Fitting an antibody to a DUF2141 domain

A methionine sits in a loop of the target, a DUF2141 domain-containing protein from Sphingomonadales, and both chains of the starting antibody Fv close against it. Every structure and binding outcome here comes from computation, and none from measurement.

The target: MALAAPGDDGVTVTVAVSGLRNTKGLIRACLTTKPATFPECDKDPQSLRLSVPAQSGPALVFRHVAPGTYAVSLFHDENGNGRLDKTMGIPSEGYGFSRDAPVHFGPPKFDAAKVSIGSSDMTLAIKLRYIL

The starting antibody: VH: EVQLQESGPGLVQPSQSLSITCTVSGFSLSSSVIHWVRQSPGKGLEWLGVIIPEGETFYNAAFISRLSISKDNSKSQVFFKMNSLQTNDTAIYFCVRQRKREYYDHYWGQGTLVTVSA VL: DVLMTQTPLSLPVSLGDQASISCRSSQTLLYSNRSNDFEWYLQKPGQSPKLLIYKVSNRLSGVPDRFSGSGSGTDFTLKISRVEAADLGVYYCFQDHQFHATFGGGTKLEIK

Folding the sequences together gives this model.
């Protein structure tokens, strides 16, 4: 149990995204501590969510992140509709996870993507993958 | 003209393996996504798996332990293999073409009936 | 797993009738942007299934405007305003909200 001193209100976590196939639409990212809902961030009301234009460069900056164990999911929302588009159950837009967790049997489990956020600012590199 | 034609064994005994070849024409397999779907009296339509242009495969979790999909781009053929068949695997098996990035443009083969007789 | 339940299983009609087919999912298909990952397919006798409607209500090119889809969340409906002979066959609903896409059990639209 550790409390931040005054002025220590968490850390900055930067998600550096690579592998975009184009600069259309938005990149949307989610930072969550909840294994039970990962990667479905709209089912975790405590998740931290950011979106940036794909044209503005591939970084999402989460400020004031409390220490803990998190996983990151992100997707390239090319048409701006707020969801990862799919066809016949297969993602039709780019997606990625912290630790570049592999997608073989559906989304990775939280444990495959989990990262520890401590007392220092961090950068997490995530490469987008496009199946379709 | 886009065509997909499945060729399978018709009849298979329980515990044996199923092999189906999907032969395609009118498009390049090296730029297309091929899904496999089956249709059975008991369960209707079930999505089984997919092979993408780069050769990577993704499978329905219920089938992952006994299903493999591969292809030969030069022969315009996709190969479907499923092990350990039981009578409830009796179904019509389809290969389905989707052009990469044309998400609702699906072309289905005619299907091939596979009967697993007890 | 998302279970898709269609009603009725068989729908006898006369040509020119309106037809209504229901599909219910065991989990919500609603995304935070209010979209739903829901489709309708038609399989005519002796043919493979063909996509009719995607994202609940968007008709694929070539699908007549007498077909209309509606619904959200867990309850979805396909309506055919005036049934023609070409509309006969089995209708399947489909979800791909989860990575494990599933179809409904089908509704056979047939002549009385």
């Amino acid at each position: 149990m550790a409390l931040a001193a005054p002025g220590d209100d968490g850390v900055t976590v930067t998600v550096a995204v690579s592998g975009l196939r184009n600069t259309k639409g938005l990149i949307r990212a989610c930072l969550t501590t909840k294994p039970a809902t990962f990667p479905e961030c709209d089912k975790d009301p405590q998740s931290l969510r950011l979106s940036v234009p794909a044209q503005s460069g591939p970084a999402l900056v989460f400020r004031h992140v409390a220490p803990g164990t998190y996983a990151v999911s992100l997707f390239h929302d090319e048409n701006g509709n707020g969801r990862l588009d799919k066809t016949m159950g297969i993602p039709s837009e780019g997606y990625g996870f912290s630790r570049d967790a592999p997608v073989h049997f559906g989304p990775p489990k939280f444990d495959a993507a989990k990262v520890s956020i401590g007392s220092s600012d961090m950068t997490l590199a995530i490469k987008l993958r496009y199946i379709l | 003209e886009v065509q997909l034609q499945e060729s399978g064994p018709g009849l298979v005994q329980p515990s044996q393996s199923l092999s189906i070849t999907c032969t395609v024409s009118g498009f390049s397999l090296s730029s297309s996504v091929i899904h496999w779907v089956r249709q059975s009296p008991g369960k209707g339509l079930e999505w089984l798996g997919v092979i993408i242009p780069e050769g990577e495969t993704f499978y329905n979790a219920a089938f992952i332990s006994r299903l493999s999909i591969s292809k030969d781009n030069s022969k315009s053929q996709v190969f479907f293999k499923m092990n350990s068949l039981q009578t409830n695997d009796t179904a019509i098996y389809f290969c389905v073409r989707q052009r990469k990035r044309e998400y609702y443009d699906h072309y289905w083969g005619q299907g091939t009936l596979v009967t697993v007789s007890a | 797993d998302v279970l898709m339940t269609q009603t009725p299983l068989s729908l006898p009609v006369s040509l020119g009738d309106q037809a209504s087919i229901s599909c219910r999912s065991s989990q919500t298909l609603l995304y935070s942007n209010r979209s739903n990952d829901f489709e309708w397919y038609l399989q005519k006798p002796g043919q493979s299934p063909k996509l009719l409607i995607y994202k609940v209500s968007n008709r694929l090119s070539g699908v007549p405007d007498r077909f209309s889809g509606s619904g959200s969340g867990t309850d979805f409906t396909l309506k055919i305003s005036r049934v023609e002979a070409a509309d006969l066959g089995v209708y399947y609903c489909f979800q791909d909200h989860q990575f494990h896409a599933t179809f409904g059990g089908g509704t056979k639209l047939e002549i009385k």

Heavy and light chain residues carry the prefixes H: and L:, and unprefixed residues belong to the target. Numbering runs sequentially along each chain. The methionine is M88, in a loop that also holds R83, K86, T87 and I90. A script picks the substitutions, and each mutant is built from and compared with the baseline, the best design so far.

1. What does H:Q98R do in CDR-H3? Prediction: binding is weaker. The glutamine only grazes T87 and L132, and with arginine the antibody has no reliable placement on the target. A longer, positively charged side chain may be hard to accommodate near a loop that already carries K86.

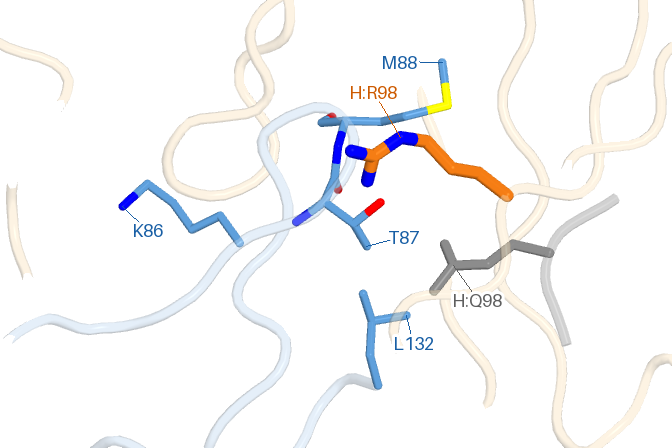
H:Q98R overlaid on the baseline pose near K86, T87, M88 and L132, with the old side chain gray, the new one orange and target residues blue. These views use one predicted model apiece and draw its polar contacts as dashes; the discussion ignores those that don't recur across predictions.

2. How does L:Q98I fare in CDR-L3? Prediction: the modelled interaction gets stronger. Glutamine hydrogen-bonds to E40, whereas isoleucine rests against K86 and P91. Next door, L:F99 gives up P107 but gains I90 and a backbone hydrogen bond with G89. A proline ring and the aliphatic stem of a lysine plausibly suit a nonpolar partner. This mutant becomes the baseline.

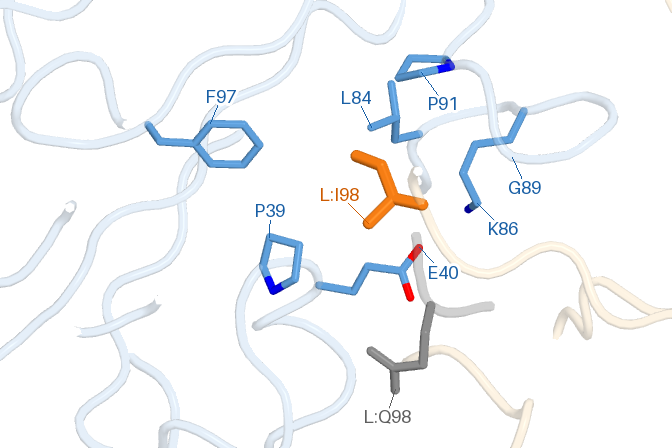
L:Q98I with E40, L84, K86 and P91, the old binder overlaid on the new pose.

3. What happens when H:T57K is paired with L:H97G? Prediction: a large loss. H:T57 lies at the margin of H104, and L:H97 brushes E40, K86 and G89. The mutant yields no trustworthy complex. One substitution adds charge and the other adds backbone freedom, but their effects cannot be separated here.

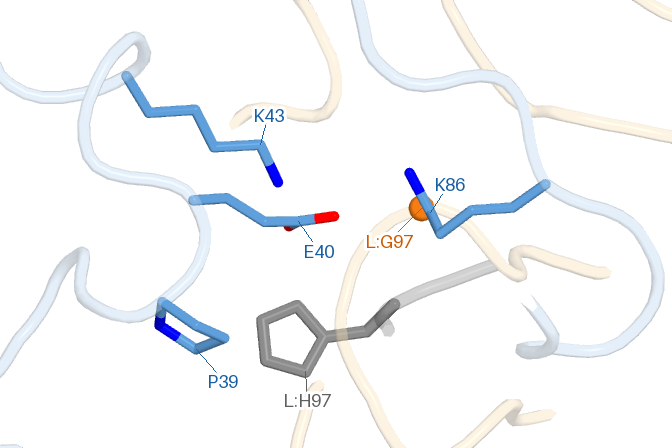
L:H97G overlaid on the baseline pose near P39, E40, K43 and K86.

4. What comes of L:Y31L in CDR-L1? Prediction: the substitution is unfavorable. Tyrosine lies against R83 and hydrogen-bonds to K86, while the leucine mutant cannot be docked with confidence. Leucine is still hydrophobic, but it lacks the flat ring and hydroxyl that seem to suit these basic side chains.

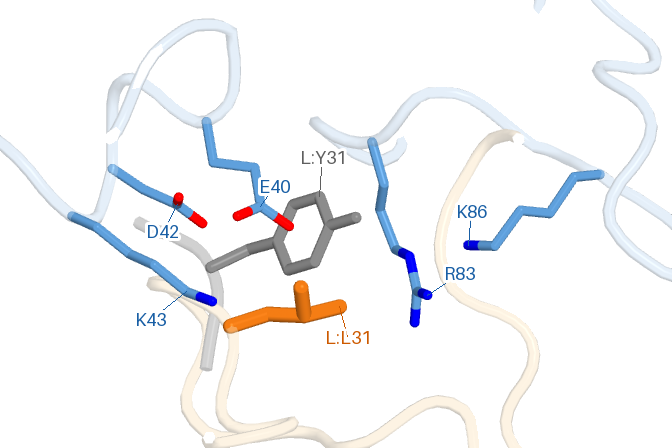
L:Y31L with E40, D42, K43, R83 and K86.

5. And L:D37W, in the same loop? Prediction: it is severely damaging. The aspartate forms salt bridges with R83 and K86, and no dependable binding mode emerges with tryptophan. Replacing their counter-charge with a bulky neutral ring probably costs both electrostatic attraction and fit.

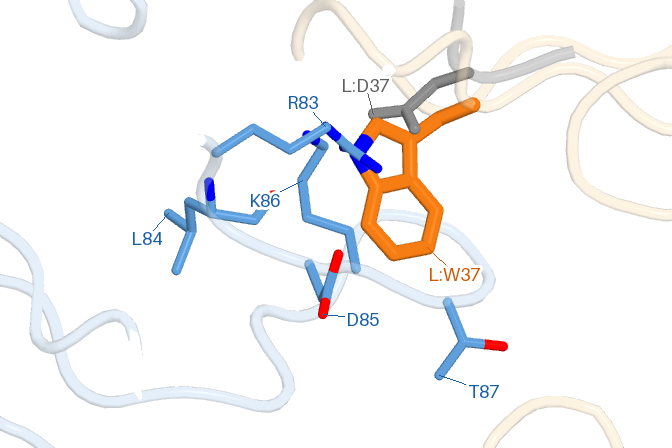
L:D37W overlaid on the baseline pose beside the target loop from R83 to T87.

6. What does L:H97A do on its own? Prediction: binding is much weaker, and the antibody's position becomes uncertain. The histidine has only glancing contact with E40, K86 and G89, so its contacts do not explain a loss this large. An effect on the shape of CDR-L3 is possible.

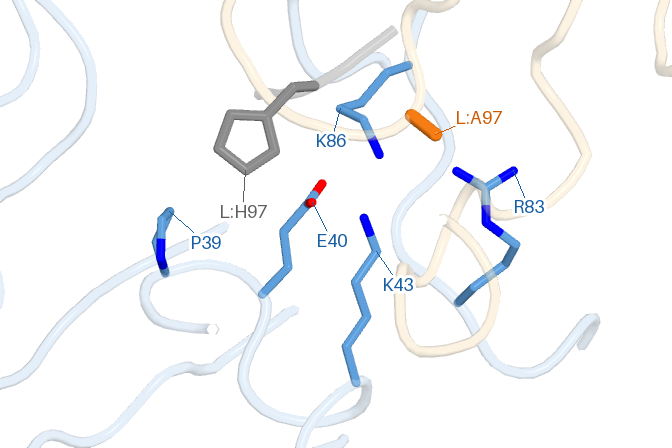
L:H97A overlaid on the baseline pose near E40, K43, R83 and K86.

7. How do H:I52T and L:F99W work together? Prediction: the modelled interaction gets weaker. Threonine keeps the isoleucine's contact with I131. Tryptophan retains P91, V103 and G106 and reaches Y95 and P107, but loses I90, I131 and the backbone hydrogen bond with G89. The bond from H:H106 to T87 also goes. The larger ring may seat differently, although neither substitution is tested alone.

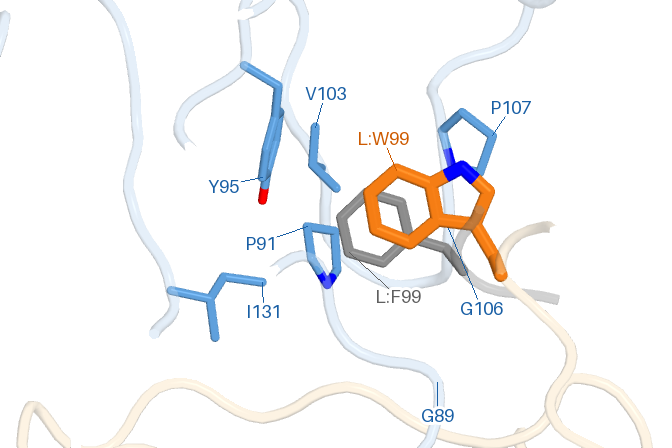
L:F99W with G89, P91, Y95, V103, G106, P107 and I131.

8. What is the effect of L:H100F? Prediction: a loss. The histidine has no consistent partner on the target, and phenylalanine finds P107. Meanwhile L:I98 picks up L84, and L:F99 trades I90 for P107. That trade may be the cost, but the contacts leave the cause unclear.

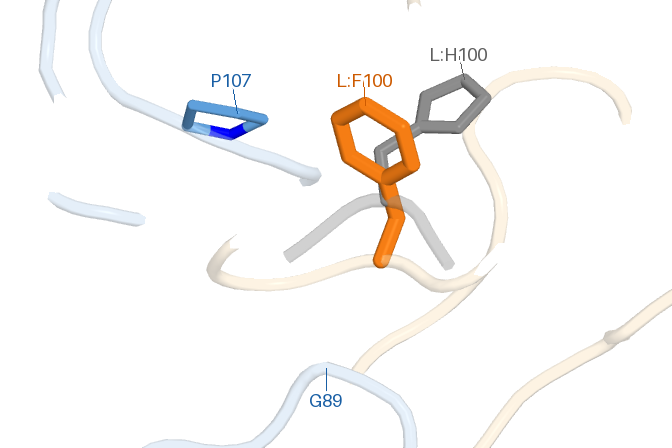
L:H100F with G89 and P107.

9. What about L:F99Y, which adds a hydroxyl? Prediction: it is highly unfavorable, leaving no reliable model of the complex. Phenylalanine nestles among I90, P91, V103, G106 and I131, with its backbone bonded to G89. These largely nonpolar surroundings may offer a hydroxyl neither room nor a partner. The tryptophan mutant is also consistent with a close fit here.

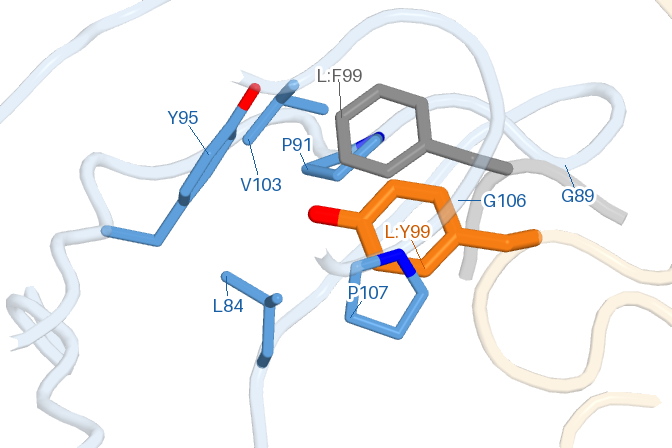
L:F99Y with L84, G89, P91, Y95, V103, G106 and P107.

10. How does the antibody respond to L:Y31G? Prediction: a large loss, with no convincing bound arrangement. Glycine can replace neither the tyrosine's packing on R83 nor its hydrogen bond to K86. Leucine's smaller penalty suggests that bulk supplies part of what this position needs, though glycine may also loosen the loop.

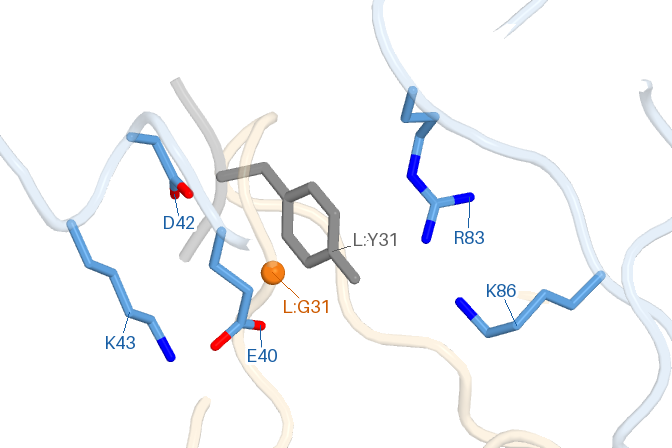
L:Y31G with E40, D42, K43, R83 and K86.

11. What follows from combining L:L30F and L:S35W? Prediction: binding is far weaker. The leucine skims K43 and the serine hydrogen-bonds to R83, but the mutant's contacts cannot be established. The new rings may crowd CDR-L1 against a charged surface, and the serine hydroxyl is gone. Either substitution could be responsible.

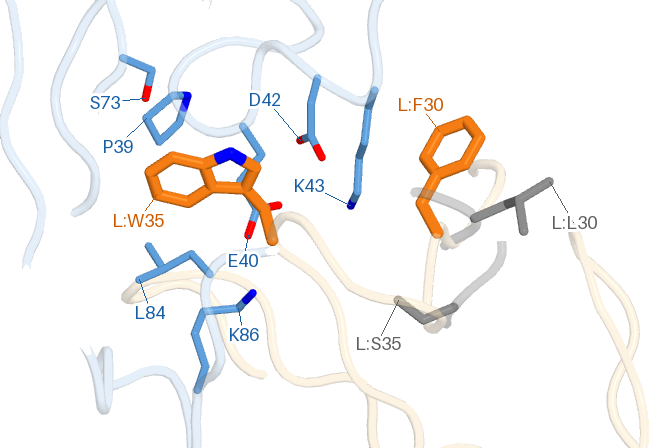
L:L30F and L:S35W overlaid on the baseline pose near E40, D42, K43, L84 and K86.

12. What changes with L:A101V? Prediction: a gain. Both alanine and valine touch M88, and the extra methyl groups probably fill the space around the methionine more snugly. Elsewhere, L:I98 reaches L84 and L:T28 reaches K43, while H:Y103 lets go of T87 and H:K100 of L132. The valine is carried forward in the new baseline.

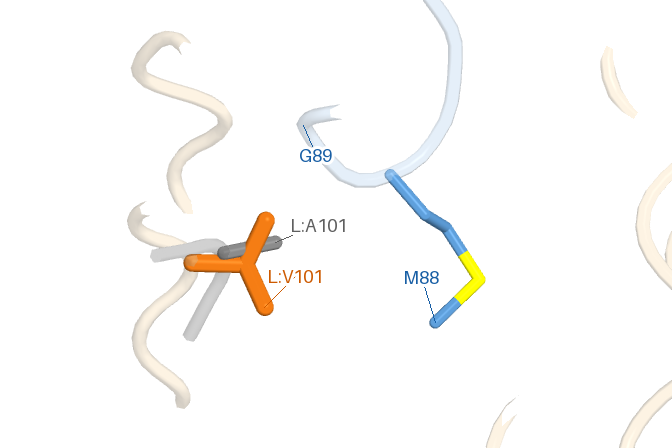
L:A101V with M88 and G89.

13. How do H:P53I and H:Y59N fare in CDR-H2? Prediction: the pair is damaging. Proline rests on L132, a contact isoleucine does not hold, while tyrosine and asparagine alike only graze F105. H:R101 also comes close to the like-charged R21. Losing the proline's packing and rigidity could matter, but the blame cannot be assigned to one substitution.

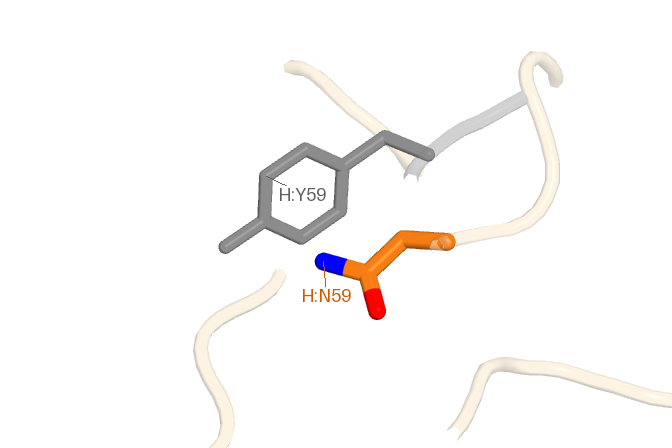
H:Y59N, with no target residue close enough to draw.

14. Does H:Y104S make a difference in CDR-H3? Prediction: it is tolerated, with binding essentially unchanged. Neither tyrosine nor serine keeps a lasting contact with the target, which likely explains why the ring is dispensable. The baseline keeps its tyrosine.

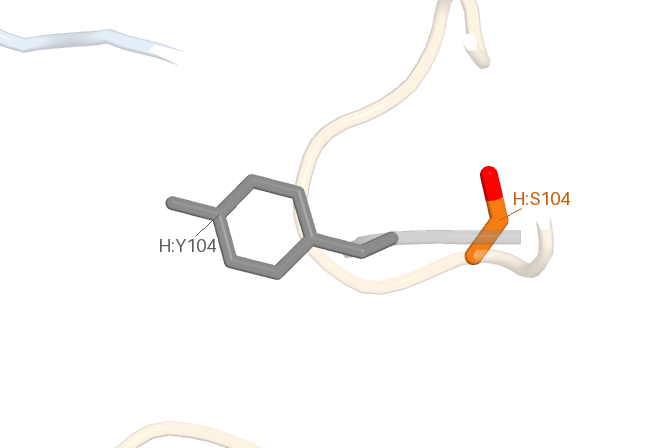
H:Y104S, the old binder overlaid on the new pose, with no target residue close enough to draw.

15. What happens when H:Q98N accompanies L:H97G? Prediction: a large gain. The glutamine now leans on T87, and the shorter asparagine hydrogen-bonds to it. Glycine gives up the histidine's current packing on E40 and hydrogen bond to K43. Nonpolar contacts form between H:W47 and M88, H:I52 and L132, and H:F58 and I90, while the H:E56 salt bridge with R129 disappears. The heavy chain may be settling more closely onto the target. The same glycine appears in the large predicted loss of mutant 3, so context seems to matter, and neither substitution earns the credit alone. Both enter the baseline.

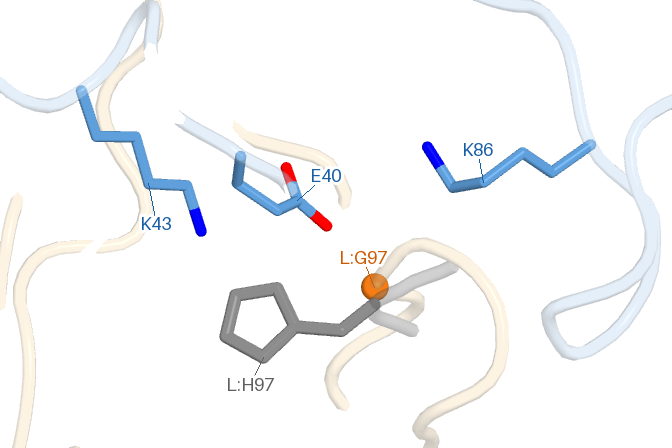
L:H97G with E40, K43 and K86.

16. What does L:L29S do in CDR-L1? Prediction: the modelled interaction gets much weaker. Leucine only brushes K43 and serine only brushes E40, yet the antibody shifts on the target. H:W47 leaves M88, H:I52 leaves L132, and H:E56 swaps its bond to H104 for the R129 salt bridge. The leucine may support its own loop from within, which a small polar residue would do poorly.

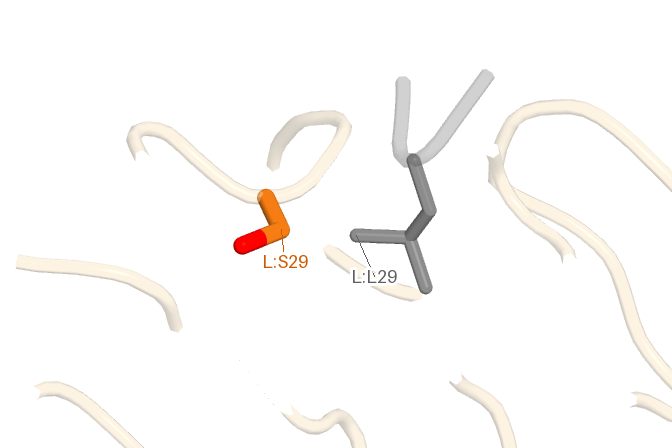
L:L29S, the old binder overlaid on the new pose, with no target residue close enough to draw.

The best design overall is mutant 15, carrying H:Q98N, L:H97G, L:Q98I and L:A101V. Its interface is modelled with confidence, and its predicted binding is far stronger than that of the starting antibody.

Its sequence: VH: EVQLQESGPGLVQPSQSLSITCTVSGFSLSSSVIHWVRQSPGKGLEWLGVIIPEGETFYNAAFISRLSISKDNSKSQVFFKMNSLQTNDTAIYFCVRNRKREYYDHYWGQGTLVTVSA VL: DVLMTQTPLSLPVSLGDQASISCRSSQTLLYSNRSNDFEWYLQKPGQSPKLLIYKVSNRLSGVPDRFSGSGSGTDFTLKISRVEAADLGVYYCFQDGIFHVTFGGGTKLEIK

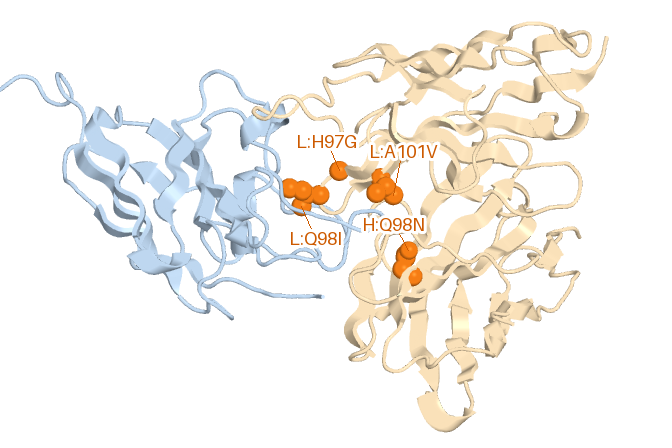
The final complex, with the target pale blue, the binder pale orange and side chains that differ from the start as orange spheres.

What does this target want? The predictions favor a nonpolar enclosure for M88, with valine at L:101 alongside L:F94, H:W47 and H:H35. They favor isoleucine at L:98, against L84 and the stem of K86, and phenylalanine at L:99, among I90, P91, V103 and I131. In the final model, H:I52 and H:F58 extend this hydrophobic cover over I90, I131 and L132.

On the polar side, the predictions favor aspartate at L:37 for R83 and K86, and tyrosine at L:31 between E40 and R83, while L:D96 hydrogen-bonds to the backbone of the methionine loop. Asparagine at H:98, bonded to T87, is favored as a pair with glycine at L:97.

The models argue against arginine at H:98, alanine at L:97, tyrosine at L:99, phenylalanine at L:100 and added bulky rings in CDR-L1. They also discourage trimming L:Y31 or L:L29, and the latter shows that a residue can matter to predicted binding while hardly meeting the target.